Mutations at the interface between a nanobody and ribosomal protein bS16

Our target was the small ribosomal subunit protein bS16: MVKLRLKRLGKKREVSYRIVAMNSTSRRDGKVLEELGFYNPRNDETRLNVPAIVTRLKQGAQPTETVRSILTKAKVFEQVNA

Our starting binder was a nanobody of 120 residues: QLQLQESGPGLVKPSETLSLTCTVSGGSVSEEDIIWGWIRQPPGKGLEWIGHIFDKGGTLYNPSLENRVTISVDTSKNQFSLKLSSVTAADTAVYYCARQGIADEEGNHRGQGTLVTVSS

Residues are numbered sequentially along each chain, without an antibody numbering scheme. Every structure and binding outcome here was computed, and none was measured.

The site spanned a helix, strands and loops. The target's helix presented E65, T66, S69, I70 and K73 to the binder's CDRs and framework. Beside it, target Y17, Y39 and P41 offered rings to pack against, while target K3, R8 and R28 paired with acidic binder residues. Each mutant was built on, and compared with, the best design so far, which I'll call the working design.

The G58->M mutant, in CDR2, was predicted to bind far worse and was dropped. Glycine had only grazed target P41 and R42, and with methionine no reliable binding arrangement emerged. There may have been little room for a side chain, or the loop may have needed glycine's backbone freedom.

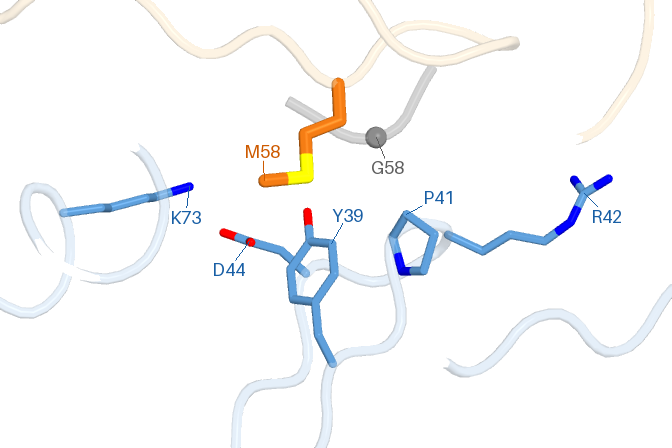
G58->M near target Y39, P41, R42 and D44, with the old side chain gray, the new one orange and target residues blue. Each close-up shows one of several predicted models, with close polar atoms joined by dashes; only those that persist from model to model count as bonds in the text.

L60->Y, also in CDR2, shifted predicted binding unfavorably and was set aside. Leucine had rested against target D44, I70 and K73. The tyrosine mutant could not be placed with confidence, so a poor fit for the larger ring was only an inference.

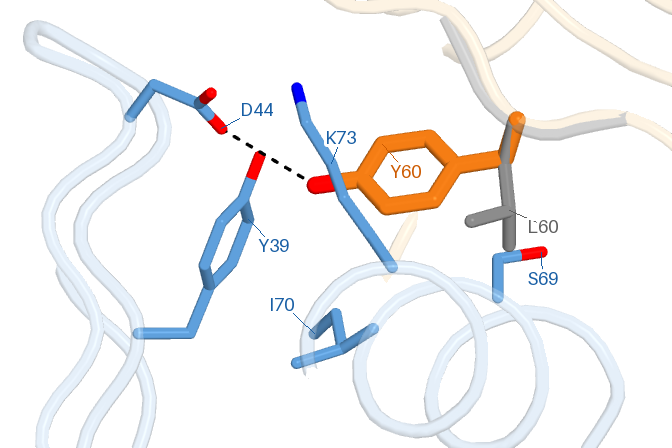
L60->Y near target Y39, D44, I70 and K73, with the old binder laid onto the new pose.

K56->N, in CDR2, was a predicted gain for binding and entered the working design. Lysine had just brushed target R42. Asparagine hydrogen-bonded to the backbone of target V15, packed against V15 and R42, and bonded to R42 through its own backbone. Removing a positive charge beside an arginine probably helped. The whole binder shifted too: its H52 reached target S69 and its F54 met target Y17 and Y39, while its D33 and W49 gave up some contacts.

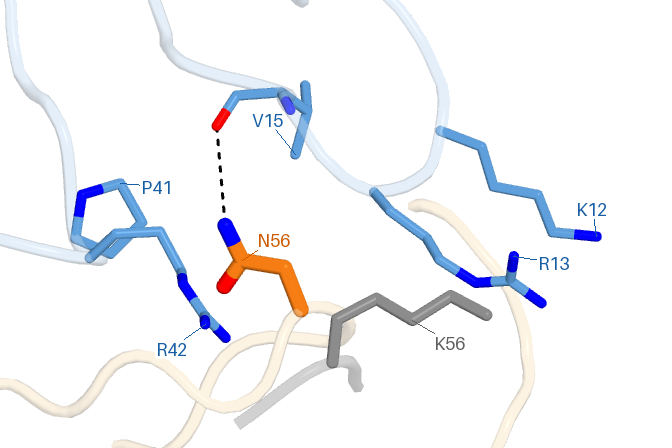
K56->N near target V15, P41 and R42, with the old binder superimposed on the new pose.

G58->I came out far behind the working design in the predictions. Glycine's glancing contact with target P41 and R42 again gave way to an uncertain complex. Isoleucine branches right next to the backbone, which would be awkward in a tight turn.

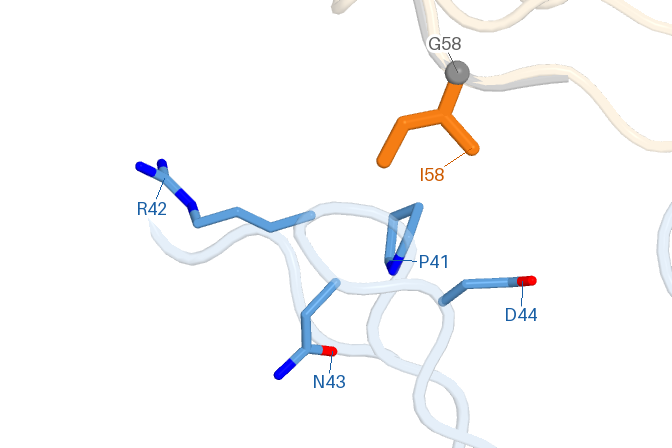
G58->I near target P41, R42, N43 and D44, with the old binder overlaid on the new pose.

G101->D, in CDR3, made the binder superior in modelled binding and was carried forward. By then the glycine had no stable partner on the target, whereas aspartate formed a salt bridge with target R28. An acid plausibly suited this basic edge of the site.

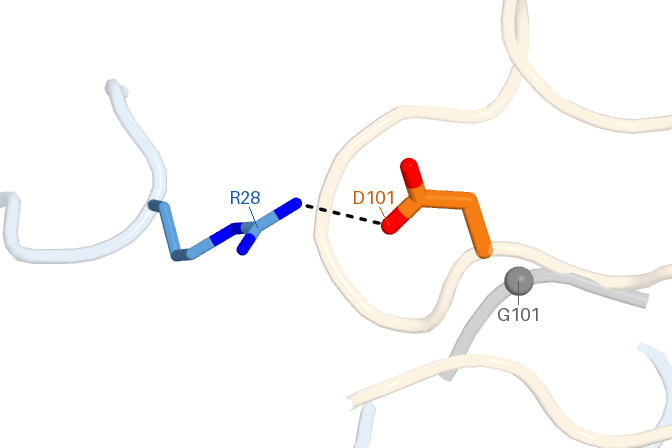
G101->D beside target R28.

When the binder took on Q100->E, in CDR3, its predicted engagement was enhanced, and this mutant became the working design. Glutamine had leaned on target E65 and hydrogen-bonded to the side chain and backbone of T66. Glutamate kept those bonds, added one to target T64 and packed against T66. Binder H52 also gained a hydrogen bond to T66 and settled against the helix. Carboxylates often suit the start of a helix, where backbone NH groups lack partners, and that may have been the advantage.

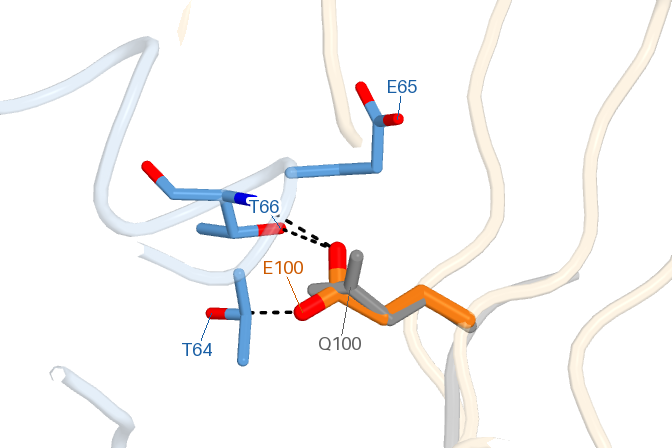
Q100->E beside target T64, E65 and T66.

The E100->R mutant was predicted to bind far worse, so glutamate stayed. Arginine lay against target E65 but lost the hydrogen bonds to T64 and T66, and binder H52 lost its hold on T66. Although binder D101 recovered a bridge to target R28 that had lapsed, a long cation apparently could not replace a hydrogen-bond acceptor.

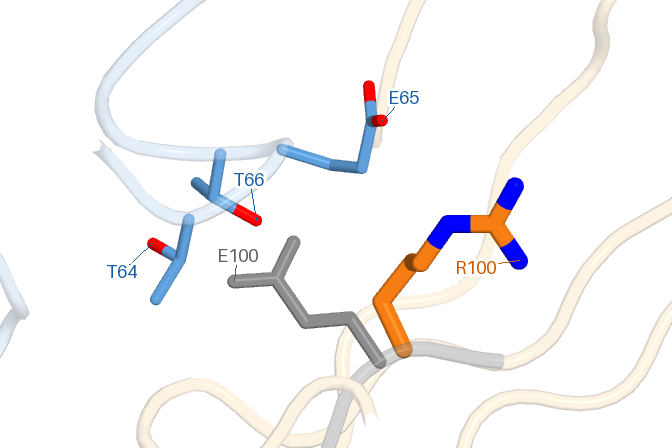
E100->R beside target T64, E65 and T66.

G58->L, placed in the working design, moved computed binding the unfavorable way. Leucine did pack against target P41 and R42, which glycine had hardly reached, but binder L60 came off target S69 and I70, and binder H52 lost its bond to T66. The added bulk seemed to buy local contact at its neighbors' expense.

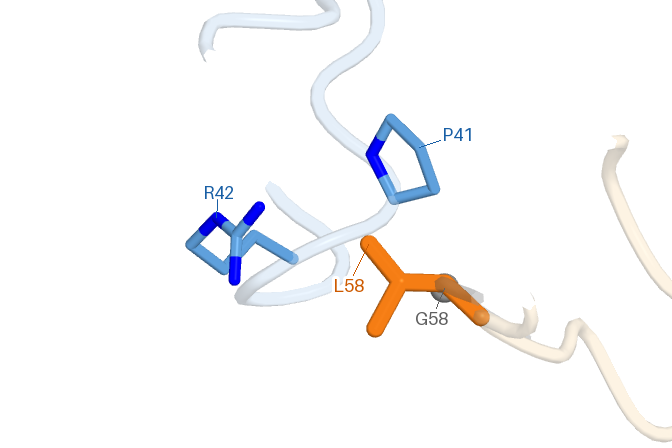
G58->L beside target P41 and R42.

F54->M, in CDR2, was a large predicted loss for binding. Phenylalanine had nestled among target Y17, Y39, P41 and T66, linking the strands to the helix. Methionine yielded no dependable pose, perhaps because a flexible chain could not fill that space as a flat ring did.

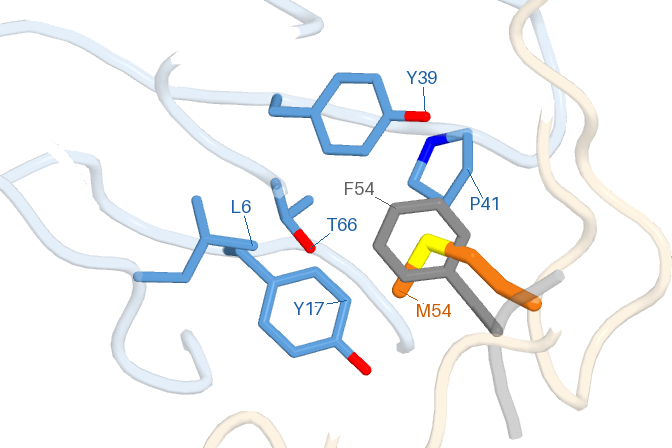
F54->M among target L6, Y17, Y39, P41 and T66.

I35->M, in CDR1, finished behind the working design in predicted binding. Both side chains touched target T66, but with methionine, binder H52 lost its hydrogen bond to that threonine and its packing against target S69. Compact isoleucine may have supported the neighboring histidine better.

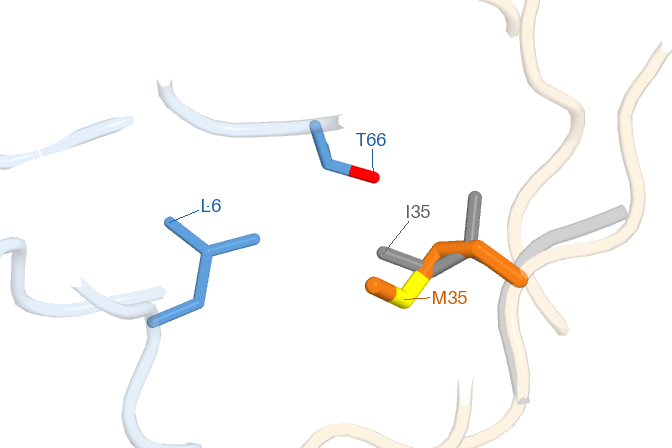
I35->M near target L6 and T66.

A103->G, in CDR3, put the binder on par with the working design in modelled binding and was not adopted. Alanine's backbone had hydrogen-bonded to target R5, while glycine's bonded to the backbone of target R28. One backbone contact seemed to serve as well as another. The bond from binder H52 to target T66 also disappeared, so losing it alone need not be costly.

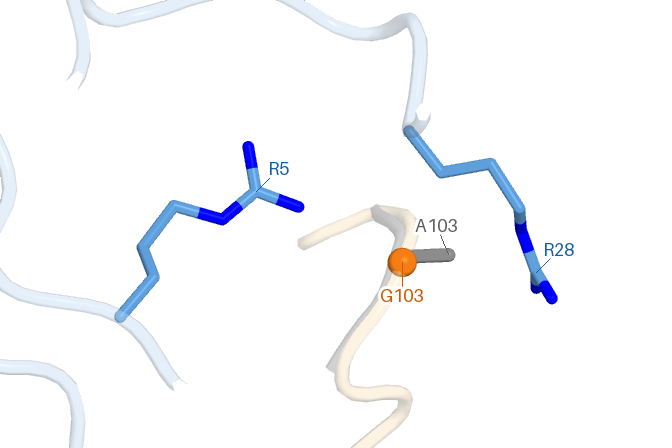
A103->G near target R5 and R28.

When the updated working design took on L60->Y, its predicted engagement was severely impaired. Tyrosine kept leucine's contacts with target Y39, S69 and I70 and added D44 and K73, while binder H52 lost its bond to target T66. Crowding was possible, but these contacts did not explain so large a loss.

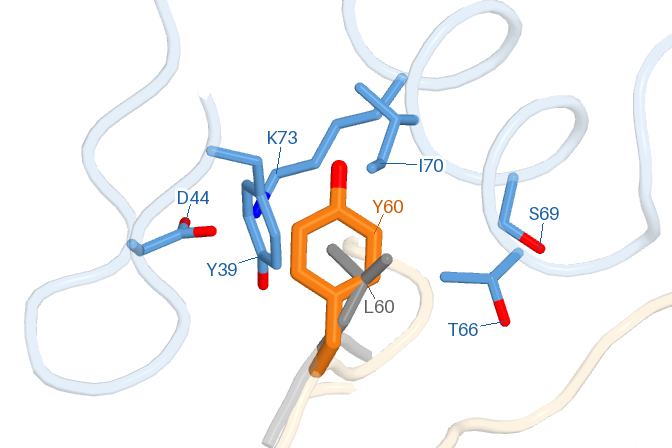
L60->Y among target Y39, D44, S69, I70 and K73.

The H52->L mutant, in CDR2, was expected to bind worse and was discarded. Histidine had both packed against and hydrogen-bonded to target T66 and S69, whereas leucine kept only the packing with T66. These two hydroxyl-bearing residues seemed to prefer a polar partner, and extra packing by binder L60 and I102 did not compensate.

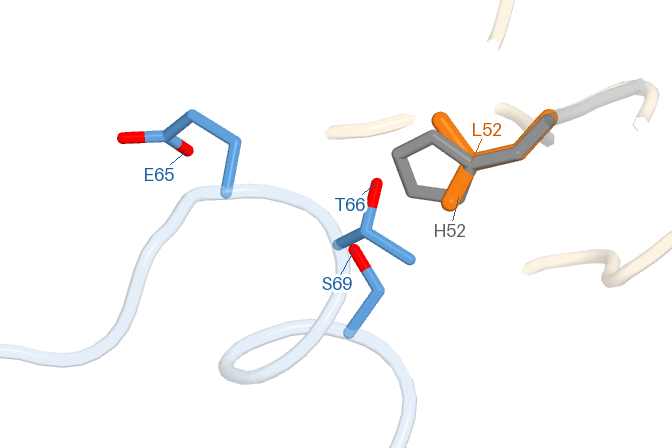
H52->L beside target E65, T66 and S69.

I35->Y pushed predicted binding sharply downward. Isoleucine had sat against target T66, and with tyrosine there was no trustworthy pose to inspect. Taken with the methionine result, this suggested a space too confined for longer side chains.

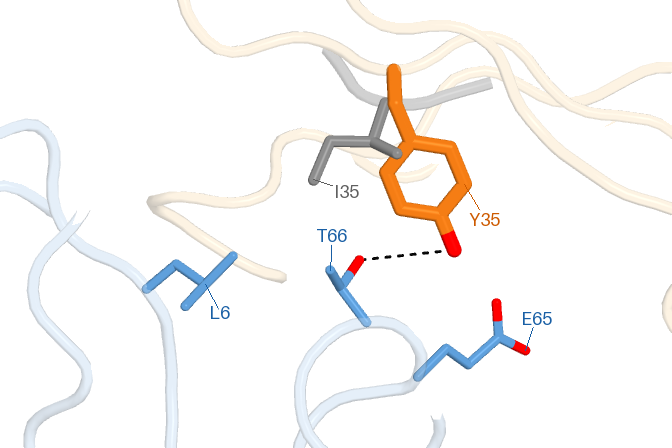
I35->Y near target L6, E65 and T66.

F54->Y was a heavy loss for computed binding, although it added just a hydroxyl. The ring left target Y17, Y39 and T66 and lay against V15, P41 and R42. As the pose shifted, binder D33 and W49 regained earlier contacts, but binder H52 lost its bonds to the helix. Presumably the phenylalanine's niche could not accommodate a polar tip.

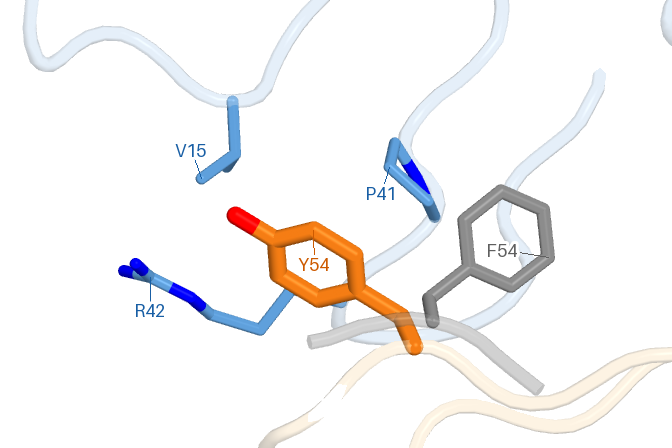
F54->Y near target V15, P41 and R42, with the old binder laid onto the new pose.

E32->R, in CDR1, came out level with the working design in predicted binding, and glutamate was retained. A salt bridge to target R8 became a close approach of like charges, though the packing persisted. The contacts left this tolerance unexplained, unless binder D33 and D55 already satisfied that arginine.

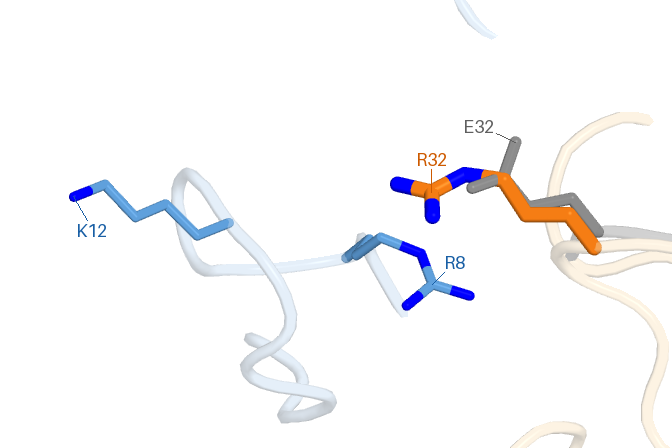
E32->R near target R8 and K12.

H52->P made the binder far inferior in modelled binding. Proline scarcely reached target T66 and S69, histidine's hydrogen-bond partners. Binder W49 also slipped from target S69 to E65, and binder E100 stopped packing against T66. Besides removing the polar ring, proline may have distorted the backbone.

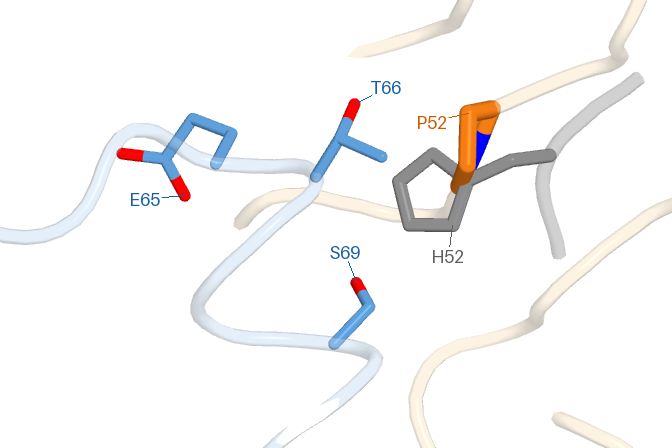
H52->P beside target E65, T66 and S69.

With D33->Q, in CDR1, predicted engagement was preserved, and the working design stayed unchanged. The salt bridge to target R8 became simple packing. New hydrogen bonds from binder D55 to target Y17 and from binder N56 to target N40 may have made up the difference.

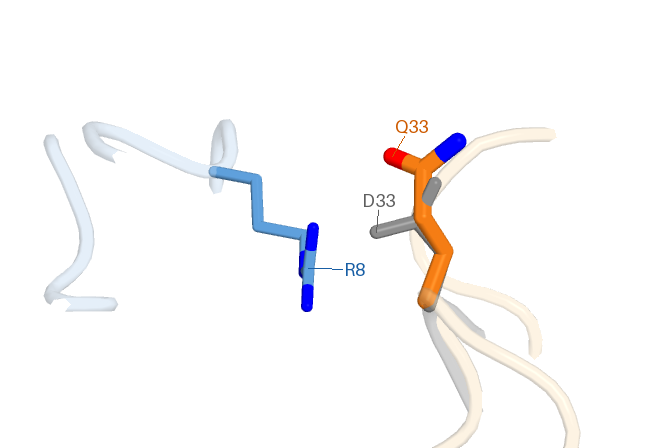
D33->Q beside target R8.

The best design overall carried K56->N + Q100->E + G101->D. Its interface was modelled with confidence, and it was predicted to bind far better than the start. Its sequence was: QLQLQESGPGLVKPSETLSLTCTVSGGSVSEEDIIWGWIRQPPGKGLEWIGHIFDNGGTLYNPSLENRVTISVDTSKNQFSLKLSSVTAADTAVYYCAREDIADEEGNHRGQGTLVTVSS

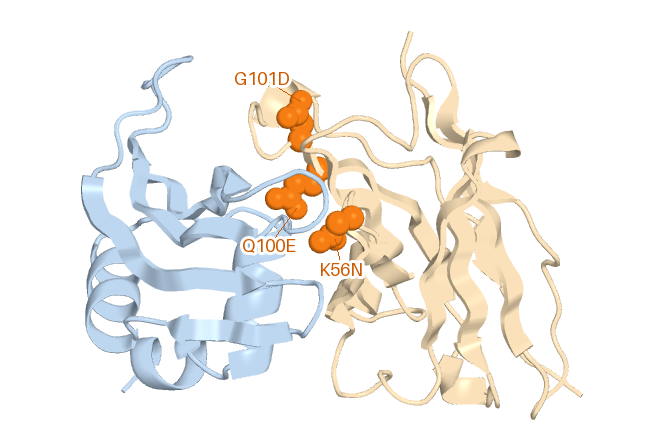
The whole final complex, with the target pale blue, the binder pale orange and the side chains that differ from the start as orange spheres.

So what did this target want? At its helix, the predictions favored hydrogen bonding with a close fit: glutamate at binder position 100 for target T64 and T66, histidine at 52 for target T66 and S69, and the aliphatic binder residues I35 and L60 alongside. Against target Y17, Y39 and P41, they favored phenylalanine at 54 over either methionine or tyrosine.

Toward the target's basic edges, they preferred neutral asparagine at binder position 56 and acidic aspartate at 101, although neither kept a steady contact in the final model. Binder positions 32, 33 and 103 each tolerated the one mutation tried. What the predictions argued against was bulk in place of glycine at 58, longer side chains at 35 and 60, arginine at 100, and leucine or proline in place of the histidine at 52.